Scientist: The target is CsoR, the copper-sensing transcriptional repressor from Anaerolinea: MKLRDPQLQETLIQRLRRIEGQIRGVEGMLENQRDCREILQQVSAVQAALRSFSRSLLEEYAVTCLLDEEARTDPRLAEKNLRELIELITRAQ

The starting binder is a nanobody, numbered sequentially rather than by an antibody scheme: QVQLVESGGGLVRTGGSLRLSCAASGSISDDYEFKWYRQAPGLQREWIATIFDEDTILYASSVEGRFTGSRENEETVYLYLNNLEPEDTAVYYCEVLLFDGVKYYWGQGTQVTVSS

Structure prediction before any mutation:
């Protein structure tokens, strides 16, 4: 199952690159002996950014799964796809 | 150099609302994010929100559900303060934190006063 919208793909990649920058910022904070509360708060920010990214990714795959022509003509495949999506959403929390 | 200007503070009654804004200007060559802090008289500065982008905003538990952050563009963020109580009285500060983990900038703050 693939993302077919190149603009959506680029938006997701750009968000991920900003999260990479956030992580490099945590490295810099450690190297410069920043206050531990500031560092831990920034780690929390990285975690929140990754969760938001994961939610966006799952939302886009959910739309793709629901519009899948093969699943619309095959109730067993549609049920399987829905169950797999629910499991992914549950674990992404 | 980077300059930060907070605005939108003022006096409100308990239960009232305010919108704070923070505008960054100057030369910012690295990627960055915004944070909101507040400092009440006689207390240490308290982190209240981090605005990574328009979809990713983290709040301190003390304000979650009452305060809402948003990002208008790369240089401007807001903090909506709702259901204000006297304990929310503080100077509210904006911080720009660069992703090099070394450079950060603070504004001069904006006063929020909540009367009973």
């Amino acid at each position: 199952m693939k993302l077919r919208d190149p603009q959506l793909q680029e938006t997701l990649i750009q968000r991920l690159r900003r999260i990479e920058g956030q992580i490099r910022g945590v490295e810099g904070m450690l190297e410069n002996q920043r206050d531990c509360r500031e560092i831990l708060q920034q780690v929390s920010a990285v975690q929140a950014a990754l969760r938001s990214f994961s939610r966006s990714l799952l939302e886009e795959y959910a739309v793709t799964c629901l519009l899948d022509e093969e699943a619309r003509t095959d109730p067993r495949l549609a049920e399987k796809n829905l169950r797999e999506l629910i499991e992914l959403i549950t674990r992404a929390q | 150099q980077v300059q930060l200007v907070e605005s939108g503070g003022g006096l409100v009654r308990t239960g009232g609302s305010l919108r704070l804004s923070c505008a960054a200007s100057g030369s910012i060559s690295d990627d960055y994010e915004f944070k909101w802090y507040r400092q009440a008289p006689g207390l240490q500065r308290e982190w209240i929100a981090t605005i990574f982008d328009e979809d990713t905003i983290l709040y301190a538990s003390s304000v979650e559900g009452r305060f809402t952050g948003s990002r208008e563009n790369e240089e401007t963020v807001y903090l909506y303060l709702n259901n204000l109580e006297p304990e929310d009285t503080a100077v509210y500060y904006c911080e720009v934190l660069l992703f090099d983990g070394v450079k950060y900038y603070w504004g001069q703050g904006t006063q929020v006063t909540v009367s009973s």

Where does it sit?

Colleague: On a mostly helical face of the target, with arginines such as R18 and R34, glutamines Q22 and Q42, and small residues at G21, G25, A45 and A48. All structures and binding outcomes here are computer predictions, not measurements. Each trial is compared with the template, the best design so far.

Scientist: The first trial is F52Y/D55G/L58I/D100Y. In CDR2, F52 packs against target R18, I19, Q22 and A49, and L58 against target S44, A45 and A48. Both aspartates only graze the target. What would you expect for binding?

Colleague: Probably much weaker binding. No reliable pose emerges. Two packing residues change together, so either could be responsible, as could the other replacements.

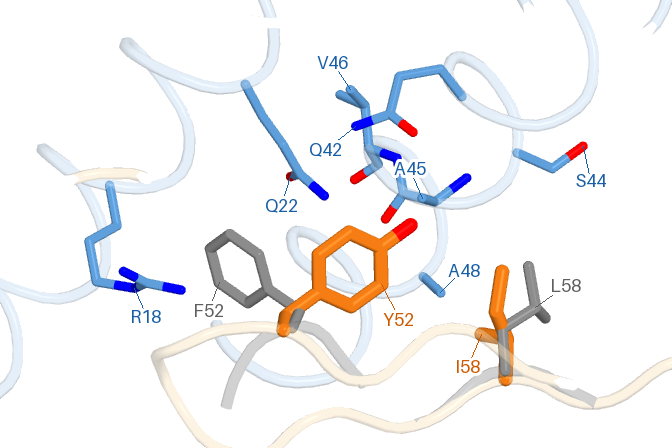
F52Y and L58I laid onto the earlier pose near target R18, Q22 and A45, with old side chains gray, new ones orange and target residues blue. The close-ups each come from a single predicted structure, whose polar contacts are dashed; the text follows the consensus of the predictions, so the two can differ.

Scientist: In CDR3, F99 lies against target R18, G21 and Q22, and its backbone hydrogen-bonds to target G25. D55 brushes target R15 and S52. Does D55E/F99Y weaken binding?

Colleague: Yes, it is predicted to, and the pose becomes uncertain. The added hydroxyl may suit that close packing poorly, though D55E could also contribute.

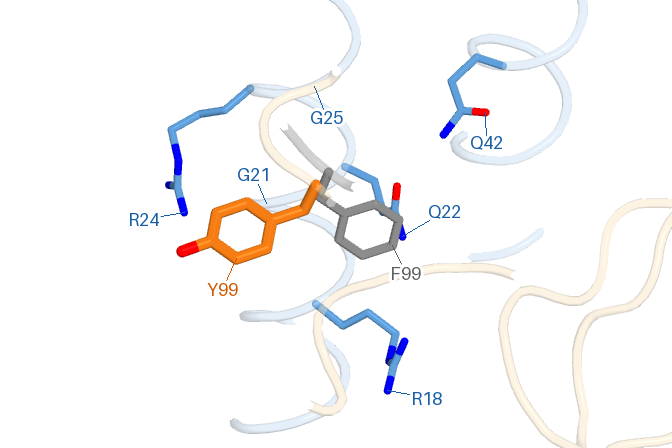
F99Y beside target R18, G21, Q22 and G25.

Scientist: Is F99V alone, replacing that same ring, better, worse or the same?

Colleague: Worse, in the prediction, with no dependable pose. Glycines leave a flat patch on a helix, which a ring can probably cover better than a short, branched valine.

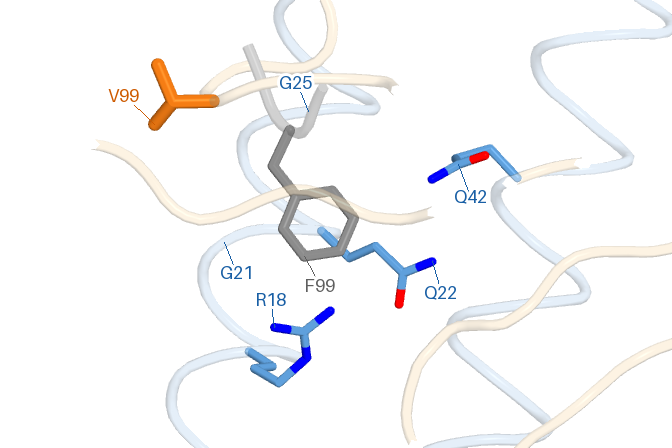
F99V near target G21, Q22 and G25.

Scientist: E33 in CDR1 hydrogen-bonds to target Q22 and Q42, L58 covers target A45 and its neighbors, and D55 and D100 are peripheral. What does E33D/D55S/L58F/D100E do?

Colleague: It weakens predicted binding sharply, leaving no convincing placement. Aspartate may fall short of the glutamines, or phenylalanine may crowd the helix; this trial cannot separate the causes.

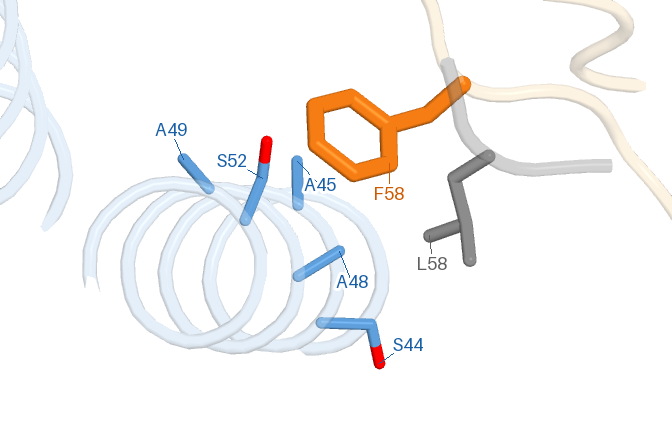
L58F opposite target S44, A45 and A48.

Scientist: D31 in CDR1 forms a salt bridge with target R18, which F52 also packs against. Is D31N/F52L likely to strengthen binding?

Colleague: Yes, likely, and it becomes the template. N31 only skims target R17 and R18, while L52 rests on target A45. The pose shifts: framework Y37 gains a hydrogen bond to target R34 and packs on target E38, although T56 loses its packing and K35 its bond to target Q41. The new seating may outweigh the lost salt bridge, but neither replacement can take sole credit.

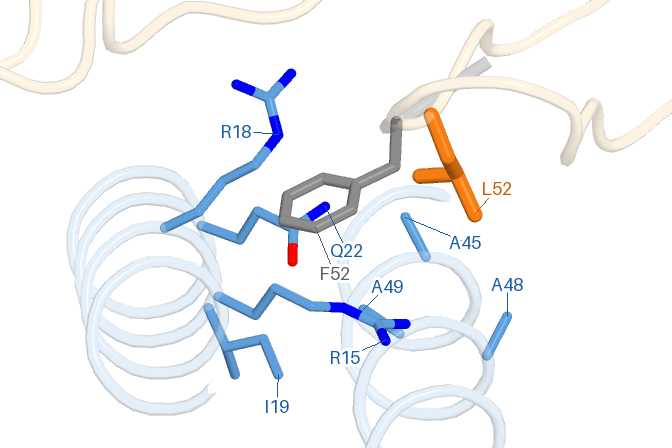
F52L among target R18, Q22, A45 and A49.

Scientist: L58 now touches target A45 and A48. What happens with L58Y?

Colleague: Modelled binding gets much weaker, with no trustworthy pose. The alanines probably bring the helix too close to accommodate a large ring here.

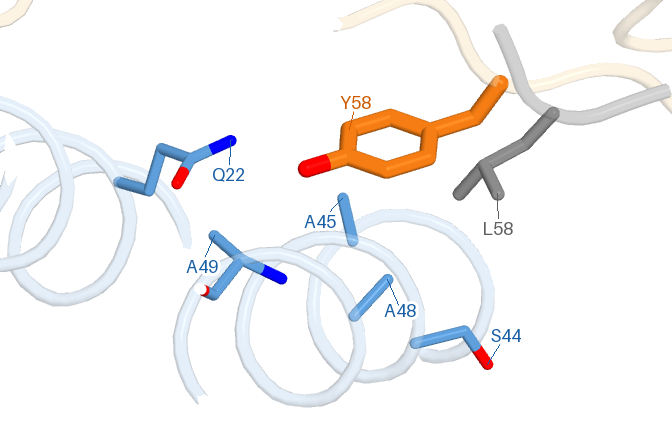
L58Y facing target S44, A45 and A48.

Scientist: What would you expect from L58I, against those same alanines?

Colleague: Probably a large loss, again without a settled pose. Isoleucine matches leucine in size but branches nearer the backbone, so shape seems to matter as well as hydrophobicity.

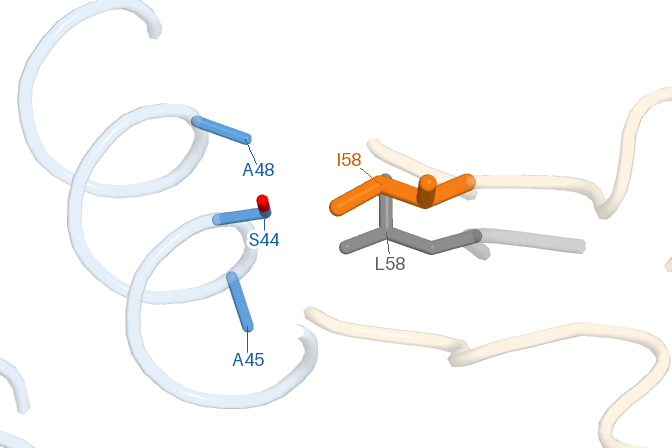
L58I beside target S44, A45 and A48.

Scientist: Y32's backbone bonds to target R18, K35 bonds to target Q42, and D53 grazes target R15 and R18. In CDR3, Y104 packs on target M29 and bonds to the target backbone at G25 and M29. Does Y32W/K35N/D53Y/Y104Q weaken binding?

Colleague: Yes, greatly, by prediction, and no clear pose remains. Shortening the lysine and removing the ring at 104 are both plausible causes.

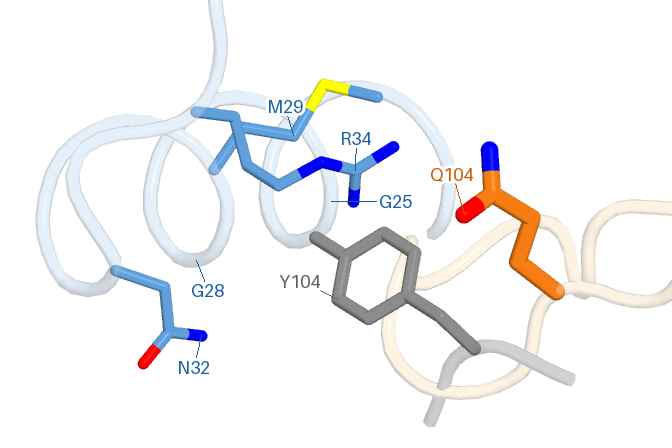
Y104Q near target G25, G28 and M29.

Scientist: N31 is barely in contact, L52 meets target A45, F99 covers target G21 and Q22, and Y104 lies on target M29. Is N31R/L52P/F99M/Y104A better, worse or the same?

Colleague: Far worse, as computed, with no credible placement. Two packing rings disappear, proline may distort CDR2, and the new arginine may be repelled by the target's own.

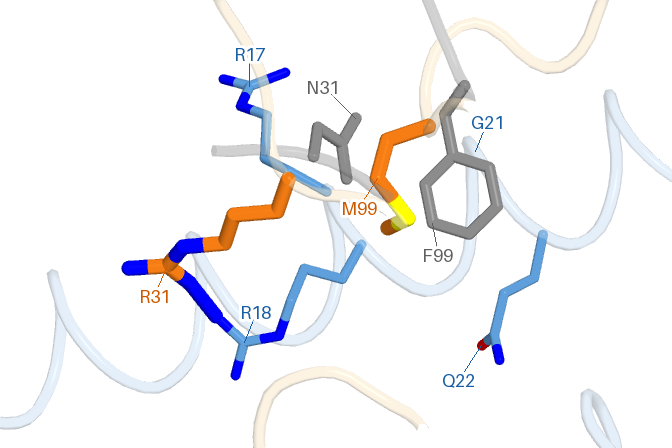
F99M and N31R near target R17, R18, G21 and Q22.

Scientist: What does Y104F do, removing the hydroxyl that bonds to the target backbone?

Colleague: It strengthens predicted binding and is carried forward. F104 packs on target G28 and M29. The ring's nonpolar contact appears to matter more than those hydrogen bonds, which must compete with water.

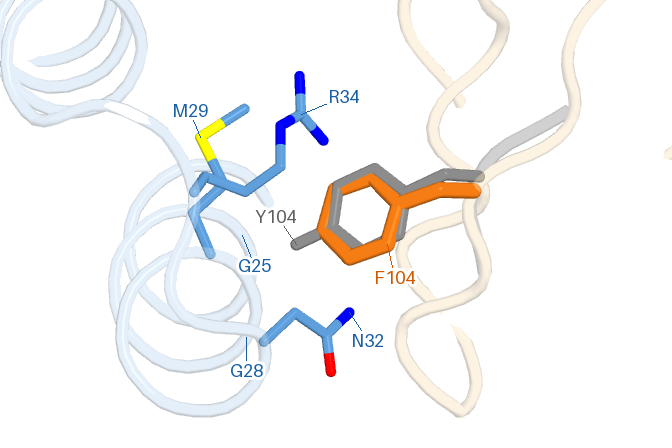
Y104F against target G28 and M29.

Scientist: L52 and L58 sit on the target's alanines, while in CDR3 L97 touches target G25 and V102 touches target R24. Is L52A/L58V/L97Y/V102I likely to strengthen binding?

Colleague: No, it probably weakens it greatly; the pose is unresolved. Valine at 58 shares isoleucine's early branch, making it one suspect among the replacements.

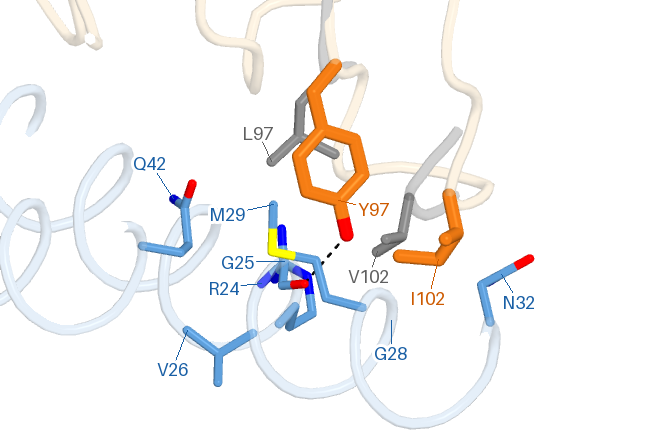
L97Y and V102I around target R24, G25 and M29.

Scientist: Y32 has its backbone bond to target R18, and L97 packs on target G25. T56 in CDR2 and G101 in CDR3 make no lasting contact. What happens with Y32N/T56V/L97Q/G101P?

Colleague: Predicted binding improves, giving a new template. V56 packs on target A48 and A49, N32 and Q97 touch only lightly, and P101 has no steady contact. E33 and L52 gain packing on target Q22, and F99 trades packing on target R18 for a backbone bond to target R24. Valine may suit the alanines and proline may stiffen the loop, but their contributions are not isolated.

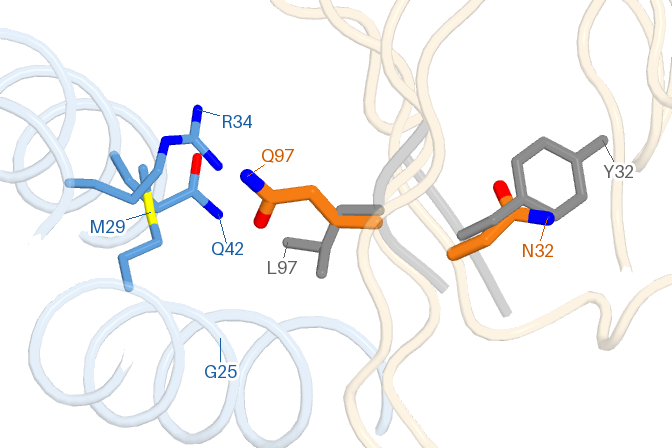
L97Q and Y32N, with target G25, M29, R34 and Q42.

Scientist: L52 now packs on target R18 and Q22. F99, V102 and F104 line the target helix from G21 to M29. What would you expect from L52K/F99Y/V102I/F104W?

Colleague: Probably much weaker binding, with no firm pose. Lysine brings positive charge near target R18, and three larger side chains may overcrowd CDR3's contact.

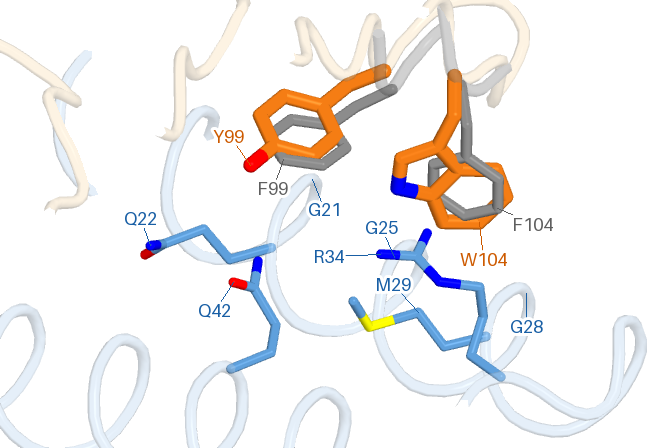
F99Y and F104W along target G21, G25, G28 and M29.

Scientist: D53 in CDR2 only brushes target R18. Does D53T weaken binding?

Colleague: Yes, in the model. T53 makes no steady contact, L52 loses its packing on target Q22, and V56 leaves both alanines. The aspartate may support the loop's shape or attract the arginine from a distance.

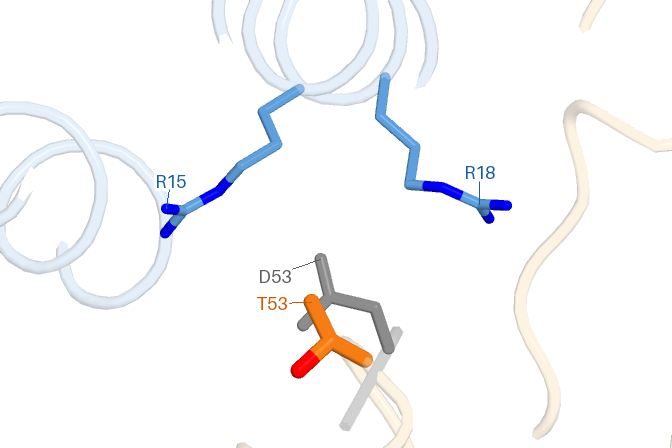
D53T near target R15 and R18.

Scientist: N31 grazes target R17, R18 and R24, and E95 in CDR3 forms a salt bridge with target R34. Is N31E/E95S better, worse or the same?

Colleague: Much worse, by prediction, and without a reliable pose. Losing the salt bridge is a plausible cause, though N31E cannot be cleared.

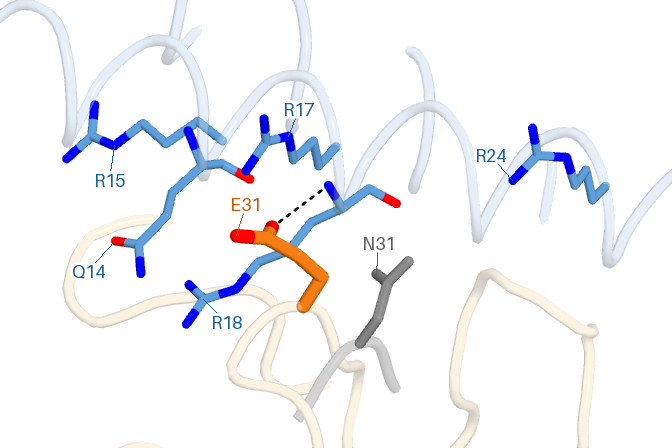
N31E near target R17, R18 and R24.

Scientist: L58 packs on target A45 and A48, and F104 on target G28 and M29. What does L58M/F104Y do?

Colleague: Nothing notable; predicted binding holds about steady, so the template stays. M58 also reaches target S44. Y104 keeps the packing and restores the bonds to the target backbone, while F99 loses its packing on target G25. Flexible methionine seems to fit, and either tyrosine costs little here or the two replacements offset each other.

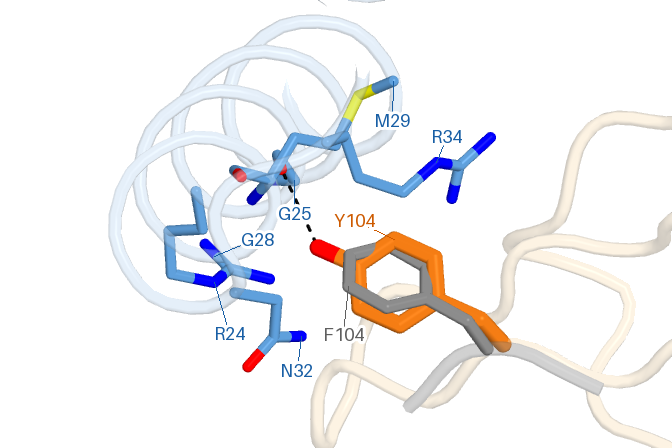
F104Y beside target G25, G28 and M29.

Scientist: Which design comes out best overall?

Colleague: The one carrying D31N/Y32N/F52L/T56V/L97Q/G101P/Y104F. It is predicted to bind far better than the start, with moderate confidence in its interface: QVQLVESGGGLVRTGGSLRLSCAASGSISDNNEFKWYRQAPGLQREWIATILDEDVILYASSVEGRFTGSRENEETVYLYLNNLEPEDTAVYYCEVQLFDPVKFYWGQGTQVTVSS

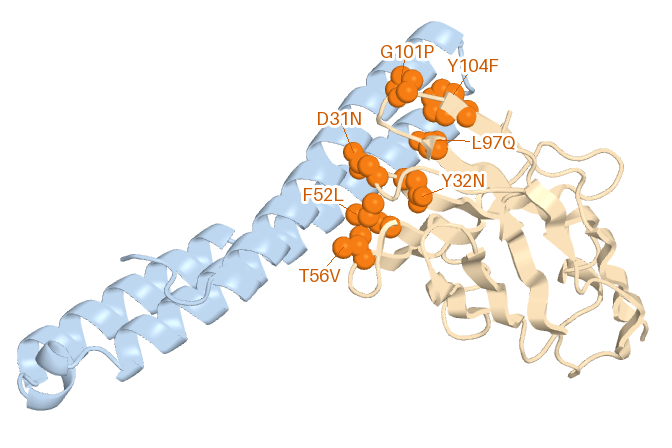
The final complex, with the target pale blue, the binder pale orange and side chains that differ from the start as orange spheres.

Scientist: What does this target want from a binder?

Colleague: The predictions favor close nonpolar packing on its small residues: F99 over target G21 and G25, F104 over target G28 and M29, and V56 and L58 over the target's alanines, with L52 against target R18 and Q22. Around these, they favor keeping E33 and K35 for the target's glutamines, E95 for target R34, D100 for target R17 and R24, and D53 despite its slight contact, although only D53 is tested alone among these polar residues.

They disfavor isoleucine or tyrosine at binder position 58, where methionine appears tolerable, and valine at 99. Less certainly, since the evidence comes from combined replacements, avoid other changes at 99, losing the ring at 104, and adding positive charge near target R18.